# Shaping a minibinder for a DUF4326 domain

The target is a DUF4326 domain-containing protein, and the sequence shown may be just one domain of it. The site is made mostly of loops, where positively charged side chains mix with glycines and a few hydrophobic residues.

Target sequence: MPTTVVNLKGHRDDPDYADVVYVGRAMHRGGWHLEGSKLASPFRPGPDGTREEVVARYRAYLLARPDLLALLPGLRGRRLGCWCVPEPCHAQVIAELADNGP

Starting minibinder, 87 residues: MRRYKIRVKYIDKNGNEKEGYVVLLVSDYDPFFATLYLVLKDGTIVDEGEVPFENSKEKMVDTAKNILKDLGMTYLDVEFESEEDVN

The two are predicted to dock like this:
Amino acid sequence: MPTTVVNLKGHRDDPDYADVVYVGRAMHRGGWHLEGSKLASPFRPGPDGTREEVVARYRAYLLARPDLLALLPGLRGRRLGCWCVPEPCHAQVIAELADNGP
Amino acid sequence: MRRYKIRVKYIDKNGNEKEGYVVLLVSDYDPFFATLYLVLKDGTIVDEGEVPFENSKEKMVDTAKNILKDLGMTYLDVEFESEEDVN
């Protein structure tokens, strides 16, 4: 089963999303109660470039972090939760590397 | 950059009635999130943070209600007021 990415918007209280692995930064406002992921992107579109540039920077960042890469096998076949898909998103990098390895 | 104002009236944790705005600021670069402020009419900032953003008046009102609930407050009235481009 491929590792996939889902957008959490509109699904705050949806039990079908209970097993989604959140991969973003901490989100404790607006009814959300999500702890930050170790895999959250440290880069923000705007200050750190365009969305495409930020995602490219995230790829390089993750590939340079053996401690984070070690987390990826546990994500294989899971649904990863983010806020941005179908637009470019760091979660897509995580899913790709989980399935295809470094 | 876009600024959305949601007018709020609520009872704070001390039982005092307050009036102000949930202000959502959304950049062109990252429109999936908003920077939020809960600001009283006198300009006092009660809370600030970040929320996921959907460009729907109904969703913004819901977000404002939940911001108040998360702070332990009881909303009395929550209503979309305005949106505008800011530079």
């Amino acid at each position: 089963m491929p590792t996939t990415v889902v957008n959490l918007k509109g699904h705050r209280d949806d039990p079908d999303y209970a097993d989604v692995v959140y991969v973003g930064r901490a989100m404790h406002r607006g009814g959300w109660h999500l702890e930050g992921s170790k895999l959250a992107s440290p880069f923000r579109p705007g200050p750190d470039g365009t969305r495409e540039e930020v995602v490219a920077r995230y790829r390089a960042y993750l590939l340079a972090r053996p401690d984070l890469l070690a987390l990826l096998p546990g994500l294989r076949g899971r649904r990863l939760g983010c806020w941005c898909v179908p637009e470019p998103c760091h979660a897509q990098v995580i899913a790709e590397l989980a399935d295809n390895g470094p | 950059m876009r600024r959305y104002k949601i007018r709020v009236k609520y009872i704070d944790k001390n039982g005092n009635e307050k009036e102000g705005y949930v202000v959502l600021l959304v950049s062109d670069y990252d429109p999936f999130f908003a920077t939020l402020y809960l600001v009283l009419k006198d300009g006092t900032i009660v809370d600030e943070g970040e929320v996921p953003f959907e460009n729907s008046k109904e969703k913004m009102v819901d977000t404002a209600k939940n911001i108040l609930k998360d702070l332990g407050m009881t909303y009395l009235d929550v209503e979309f007021e305005s949106e505008e481009d800011v530079n």

All structures and outcomes here are computed, and none has been tested in the laboratory.

At the start, the binder's strand 4 meets target R25, M27, R29, W32, R44 and W83. Its helix 1 faces target R12, G30 and G31, while the loop before strand 3 reaches target K9, P45 and R51. Each design modifies the current lead, the best sequence so far.

## 1. F33->W/V51->A

What happens if F33->W/V51->A enlarges a ring on strand 3 and trims a side chain on strand 4? The design ranks far lower than the start.

Binder F33 originally rests against target R25, M27 and W83, and binder V51 against target R29. The variant cannot be placed reliably on the target, so its contacts cannot tell us which edit matters.

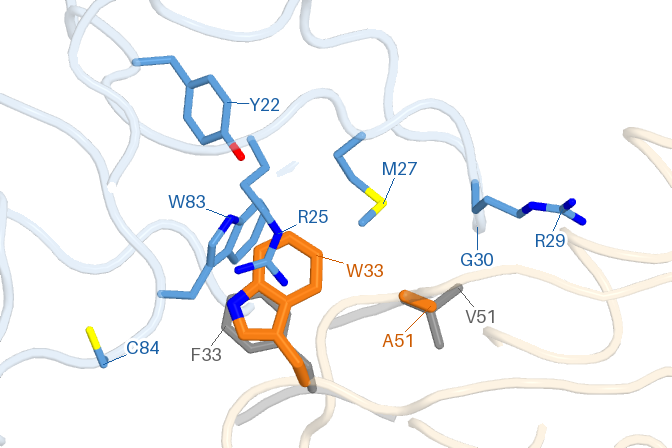
F33->W/V51->A near target R25, M27, R29 and W83, with old side chains gray, new ones orange and target residues blue. The close-ups each come from a single predicted structure, whose polar contacts are dashed; a bond that most other predictions lack is treated as absent in the text.

## 2. I67->F

How does helix 1 take an aromatic ring, with I67->F? The edit is predicted to be deleterious.

Isoleucine only grazes target G30, whereas phenylalanine lies against target R29, and binder E50 gains contact with target M27. More contact need not mean a better design: the ring may be too bulky beside this loop.

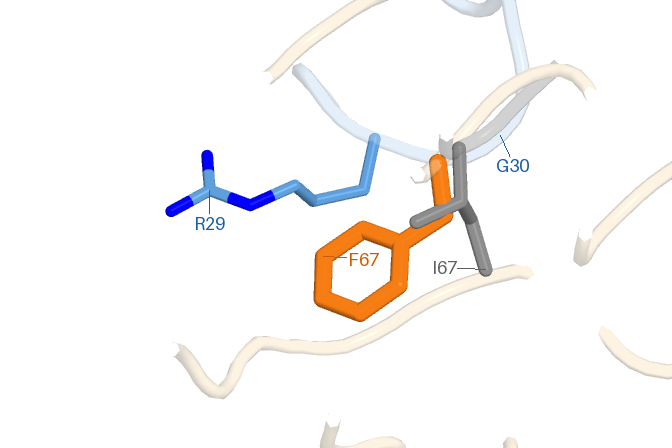
I67->F beside target R29 and G30.

## 3. D47->G

What if D47->G removes a side chain from strand 4? The design ranks lower.

Aspartate forms a salt bridge with target R29, while glycine makes no lasting contact. The missing charge is a likely cause, though glycine may also loosen the strand.

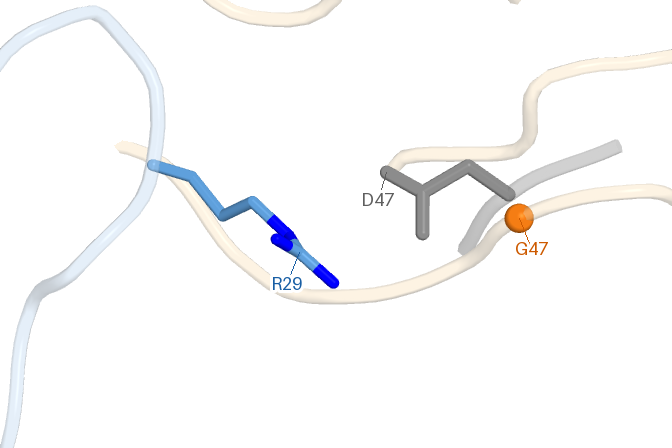
D47->G beside target R29.

## 4. Y29->R

Does Y29->R, a new positive charge in a binder loop, make a difference? It is predicted to be neutral and is not kept.

Tyrosine leans on target P45 and G46, and arginine retains only G46. The ring's contact with the proline appears dispensable.

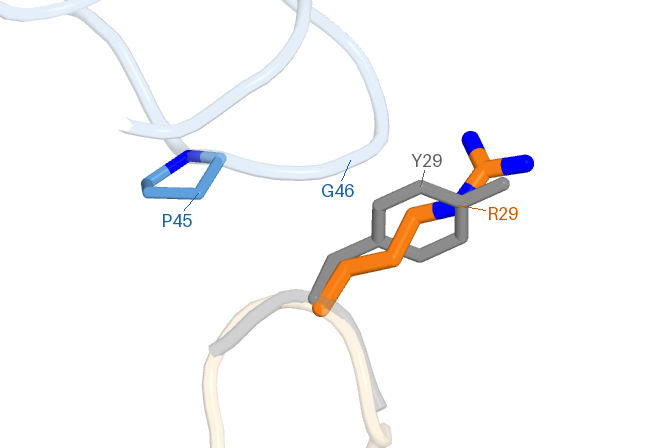
Y29->R with target P45 and G46.

## 5. D47->L

Can a hydrophobic side chain of similar shape stand in for aspartate, as in D47->L? This design underperforms in silico.

Leucine touches target R29 but cannot form the salt bridge. Binder L36 and E48 also lose their contacts with that arginine, and binder F33 lets go of target R25. Together with the glycine result, this suggests that the negative charge matters.

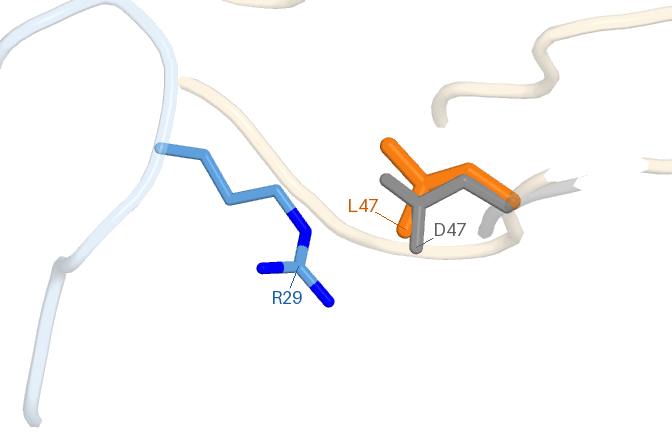
D47->L next to target R29.

## 6. F32->N/V51->T

What comes of F32->N/V51->T, which makes a loop residue and a strand 4 residue polar? The pair is predicted to be beneficial, and the design becomes the current lead.

Binder F32 lies against target K9, R51, C84 and E87, with a backbone hydrogen bond to K9. Asparagine stays against K9 and C84 and hydrogen-bonds to K9 and E87. At binder position 51, threonine keeps valine's contact with target R29 and adds a hydrogen bond to its backbone. Polar groups plausibly suit these polar partners, but neither edit can be credited alone.

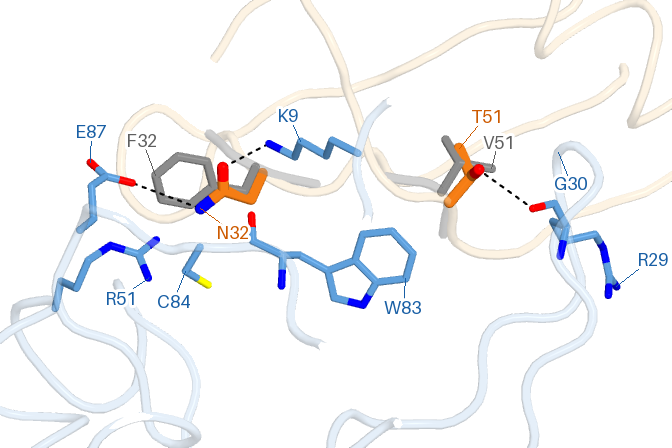
F32->N/V51->T among target K9, R29, R51, C84 and E87.

## 7. I67->T

And a small polar residue on helix 1, with I67->T? The design ranks higher and takes over as the current lead.

Where isoleucine merely brushes target G30, threonine hydrogen-bonds to its backbone. Glycine leaves its backbone accessible, and this bond apparently outweighs the contacts that binder L36 and E48 lose with target R29.

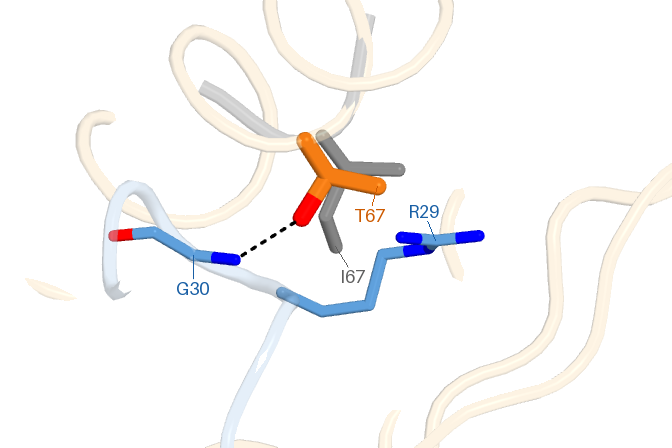
I67->T beside target R29 and G30.

## 8. E50->Q/D70->S

Suppose E50->Q/D70->S neutralizes acids on strand 4 and helix 1: what follows? The pair is computed to be strongly unfavorable.

Binder E50 forms salt bridges with target R25 and R44 and touches M27; glutamine instead makes a backbone-to-backbone hydrogen bond with target R29. Binder D70 hydrogen-bonds to the backbone of target G30 and G31, while serine scarcely reaches G31 and H33. Either loss could explain the drop.

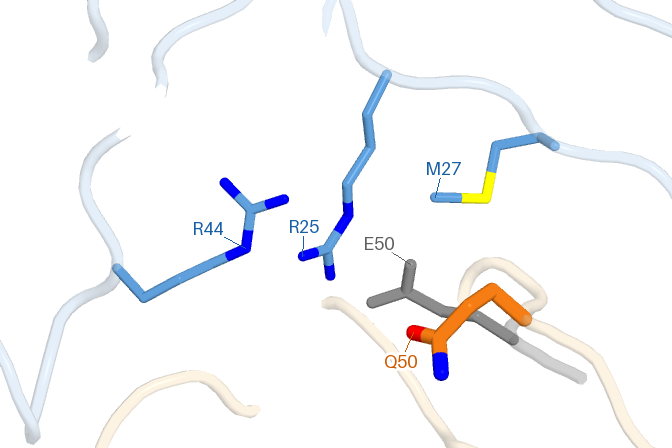
E50->Q with target R25, M27 and R44.

## 9. K59->A

What does shortening a helix 1 lysine through K59->A do? It is predicted to be harmless, and the current lead stays.

Lysine only skims target G10, and alanine has no persistent contact, so there seems little to lose.

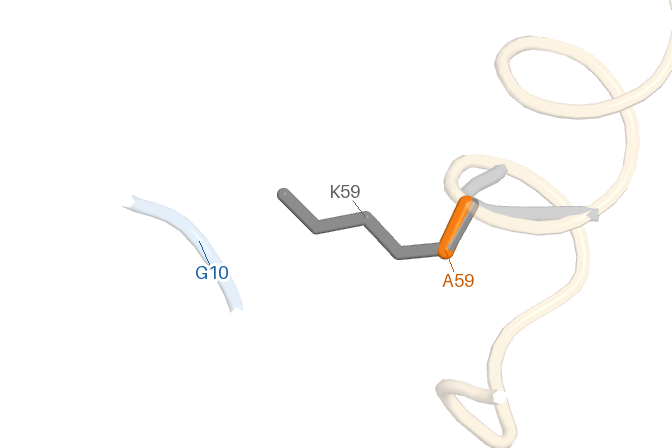
K59->A near target G10.

## 10. T63->N/T67->S

How do the polar swaps T63->N/T67->S fare on helix 1? The design ranks about level with the current lead and is set aside.

Binder position 63 hardly meets target G30 either way. Serine 67 preserves the hydrogen bond to that glycine's backbone, and binder L71 gains contact with target R29. A small hydroxyl side chain may be what counts at 67.

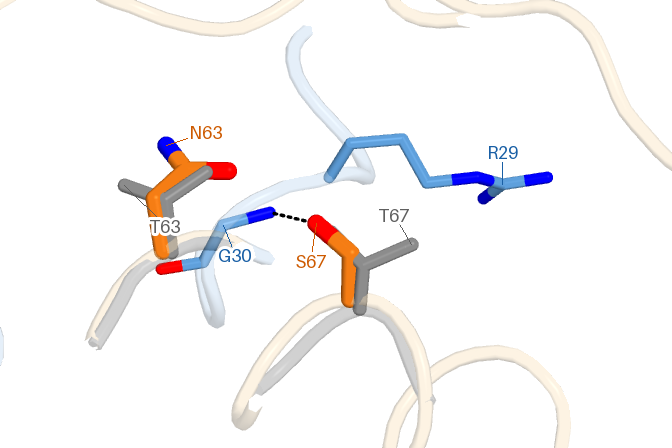
T63->N/T67->S beside target R29 and G30.

## 11. P52->M

What if P52->M gives strand 4 a long, flexible side chain? The edit is predicted to be highly deleterious.

Proline nestles against target M27, W32 and W83. Methionine keeps M27 and W83 but trades W32 for K9. Binder N32 also loses target C84 and E87, and binder E50 loses M27. The compact ring may both fit this hydrophobic patch and position its neighbors.

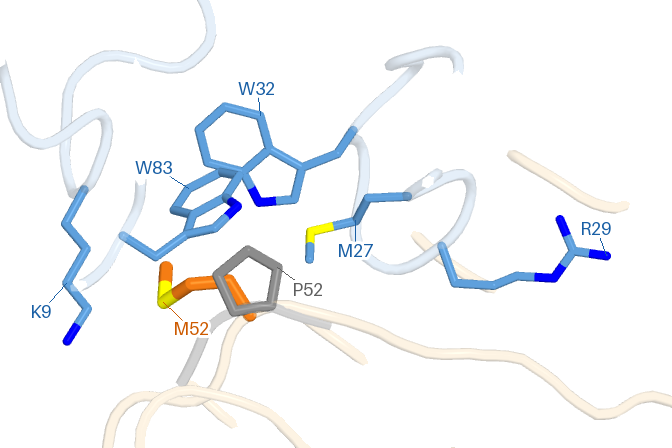
P52->M among target K9, M27, W32 and W83.

## 12. G49->A

Does a single methyl group on strand 4, from G49->A, matter? The design outperforms the current lead in silico and replaces it.

Glycine is only just in reach of target R29, whereas alanine packs against it. Binder D70 and L71 now do so too, while binder T51 gives up that packing and binder N32 gains target W83. The methyl may fill a gap and stiffen the strand.

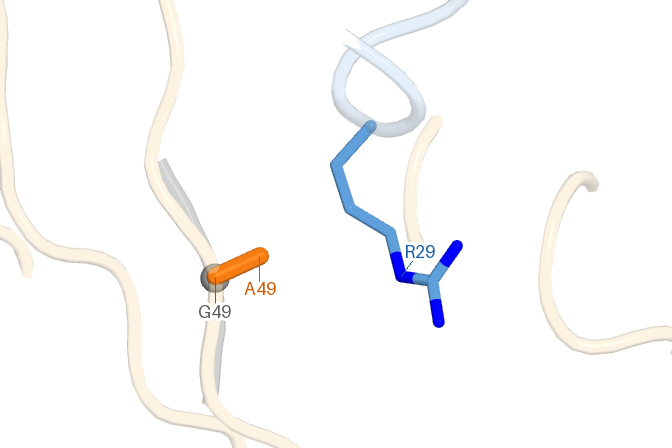
G49->A next to target R29.

## 13. E50->R

What about reversing a charge on strand 4 with E50->R? This is predicted to be harmful.

Arginine touches target M27 and R44, but the salt bridges give way to positive charge near target R25 and R44. Binder N32 also loses target W83. This lone edit supports a preference for an acid here.

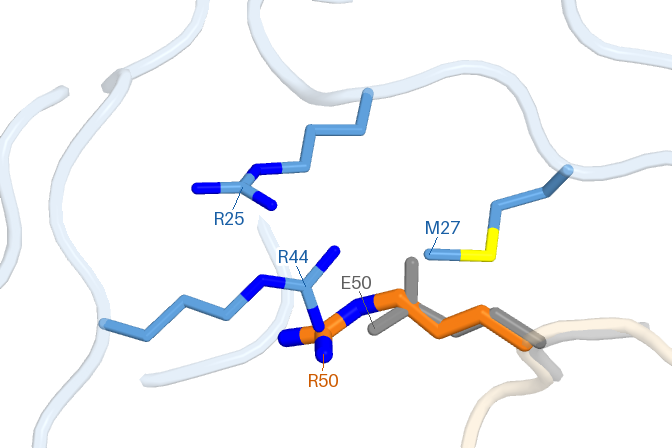
E50->R facing target R25, M27 and R44.

## 14. E50->M/P52->D

Can the acid move along strand 4, as in E50->M/P52->D? The design ranks far lower.

No dependable arrangement of the complex emerges, so the new contacts are unknown. The edits remove both the partner of target R25 and R44 and the proline against target M27, W32 and W83; either could be costly.

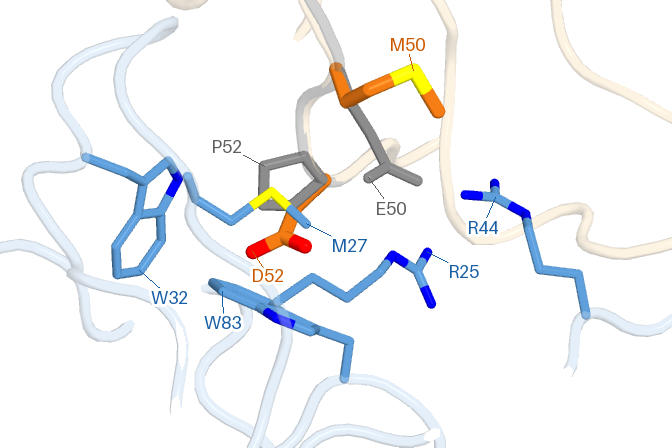
E50->M/P52->D laid onto the earlier design's pose, with target R25, M27, W32, R44 and W83.

## 15. T67->F

How does phenylalanine fare on helix 1 now, with T67->F? It is computed to be very unfavorable.

The hydrogen bond to target G30 gives way to packing against target R29, which gains binder L36 and loses binder L71. Phenylalanine already trails isoleucine here, and forfeiting the hydroxyl probably adds to the cost.

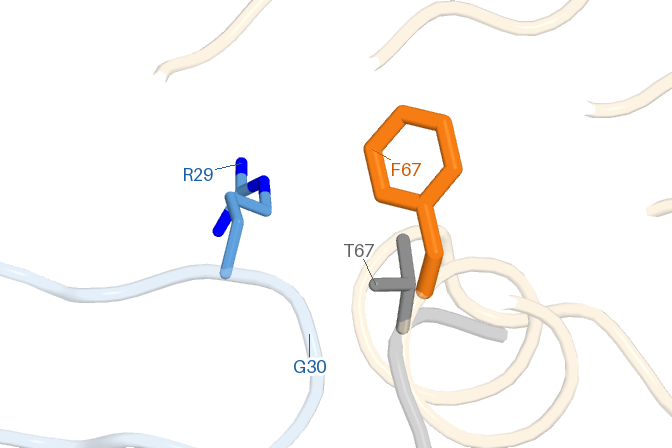
T67->F beside target R29 and G30.

## 16. E50->W/N66->W

What do large rings on strand 4 and helix 1 bring, in E50->W/N66->W? The design underperforms in silico by a wide margin.

Binder W50 lies against target R25, M27 and R44 without glutamate's salt bridges. Binder W66 keeps asparagine's contacts with target G30 and G31 and adds R12. Losing the acid fits the earlier results, although bulk at 66 may contribute.

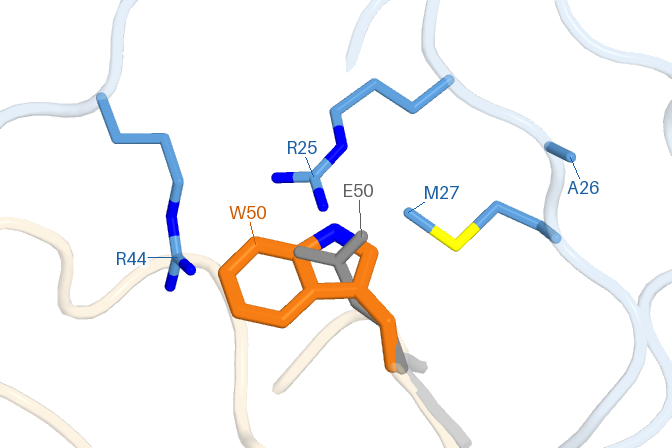
E50->W with target R25, A26, M27 and R44.

## 17. F33->H/T51->V

What if F33->H/T51->V puts histidine on strand 3 and restores valine on strand 4? The pair is predicted to be neutral and is not carried forward.

Histidine keeps target W83 but loses R25 and M27. Valine rests on target R29, which threonine by now only grazes, and binder T67 gains contact there too. The edits may each be mild, or they may cancel.

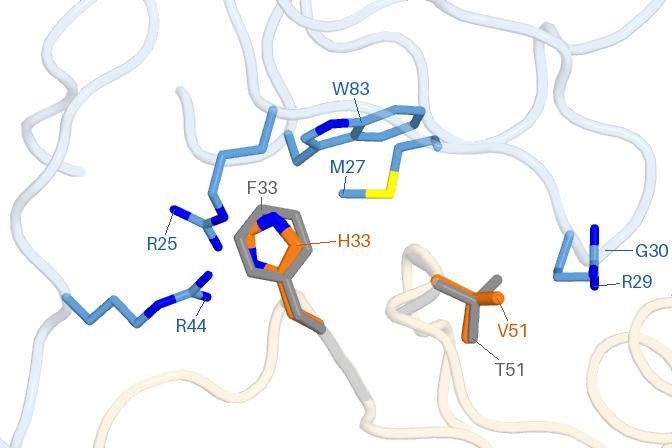
F33->H/T51->V near target R25, M27, R29 and W83.

## 18. K59->N

Does an amide on helix 1, from K59->N, change anything? The design ranks about the same, and the current lead stands.

Like alanine, asparagine loses lysine's faint contact with target G10, again suggesting a peripheral position.

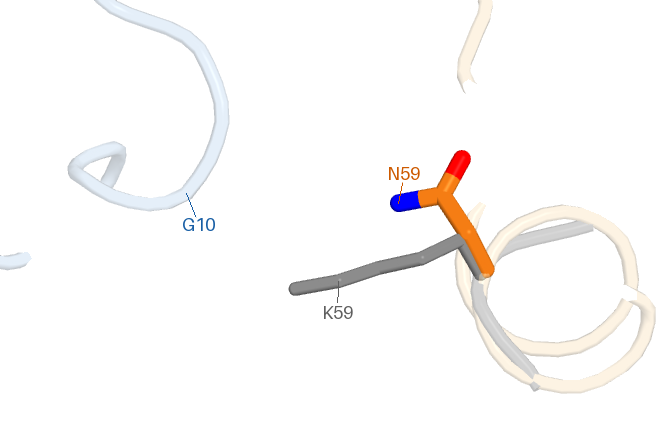
K59->N near target G10.

## 19. P52->Y

Can an aromatic ring replace the strand 4 proline, with P52->Y? The edit is predicted to be very harmful.

Tyrosine meets target K9 and W83 but abandons M27 and W32. Binder N32 loses its hydrogen bond to target E87, and binder E50 and E54 lose target M27 and K9, respectively. As with methionine, a larger side chain seems to disturb the surrounding fit.

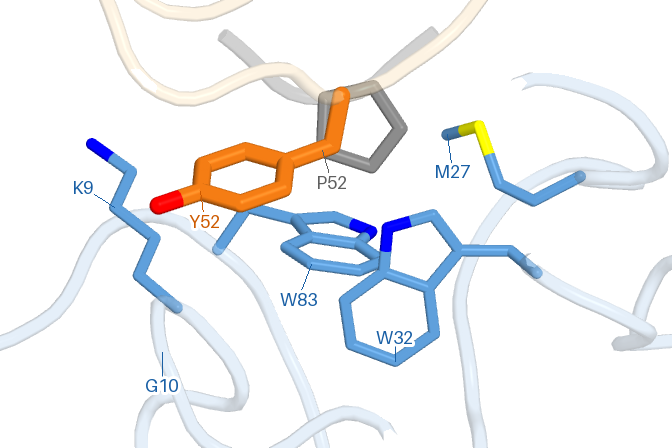
P52->Y among target K9, M27, W32 and W83.

## What the target wants from a binder

Design 12 is the best overall. It carries F32->N/G49->A/V51->T/I67->T, ranks far higher than the start and has a confidently predicted interface.

Final sequence: MRRYKIRVKYIDKNGNEKEGYVVLLVSDYDPNFATLYLVLKDGTIVDEAETPFENSKEKMVDTAKNTLKDLGMTYLDVEFESEEDVN

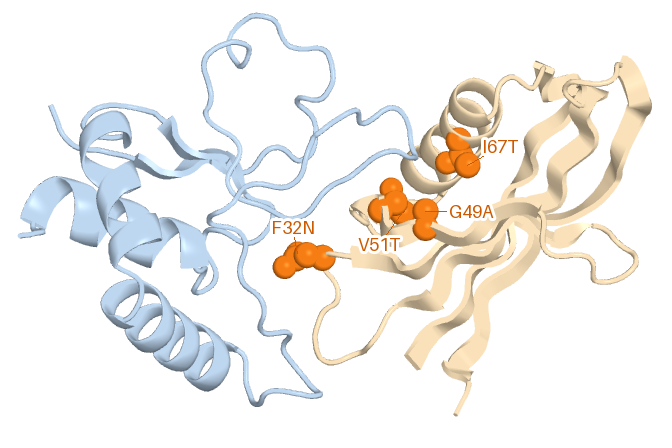
The final complex, with the target pale blue, the binder pale orange and side chains that differ from the start as orange spheres.

The predictions favor acids opposite the target's arginines: binder E50 for R25 and R44, and binder D47 for R29. Binder D30 and D62 also form salt bridges in the model, though neither is varied. For the hydrophobic patch of target M27, W32 and W83, they favor the binder's compact P52, with F33 alongside.

Along the target's R29 to G31 loop, they favor alanine at binder position 49 and a small hydroxyl side chain at 67, with binder D70 also bonding to the backbone. Binder N32 offers polar partners to target K9 and E87, although its benefit is seen only together with T51. Binder positions 29 and 59 tolerate the replacements tried.

The predictions argue against removing the binder's acids at 47 and 50, enlarging its proline at 52, or placing a bulky ring at 67. At these positions, matched charge, close fit and backbone hydrogen bonds appear to count for more than added bulk.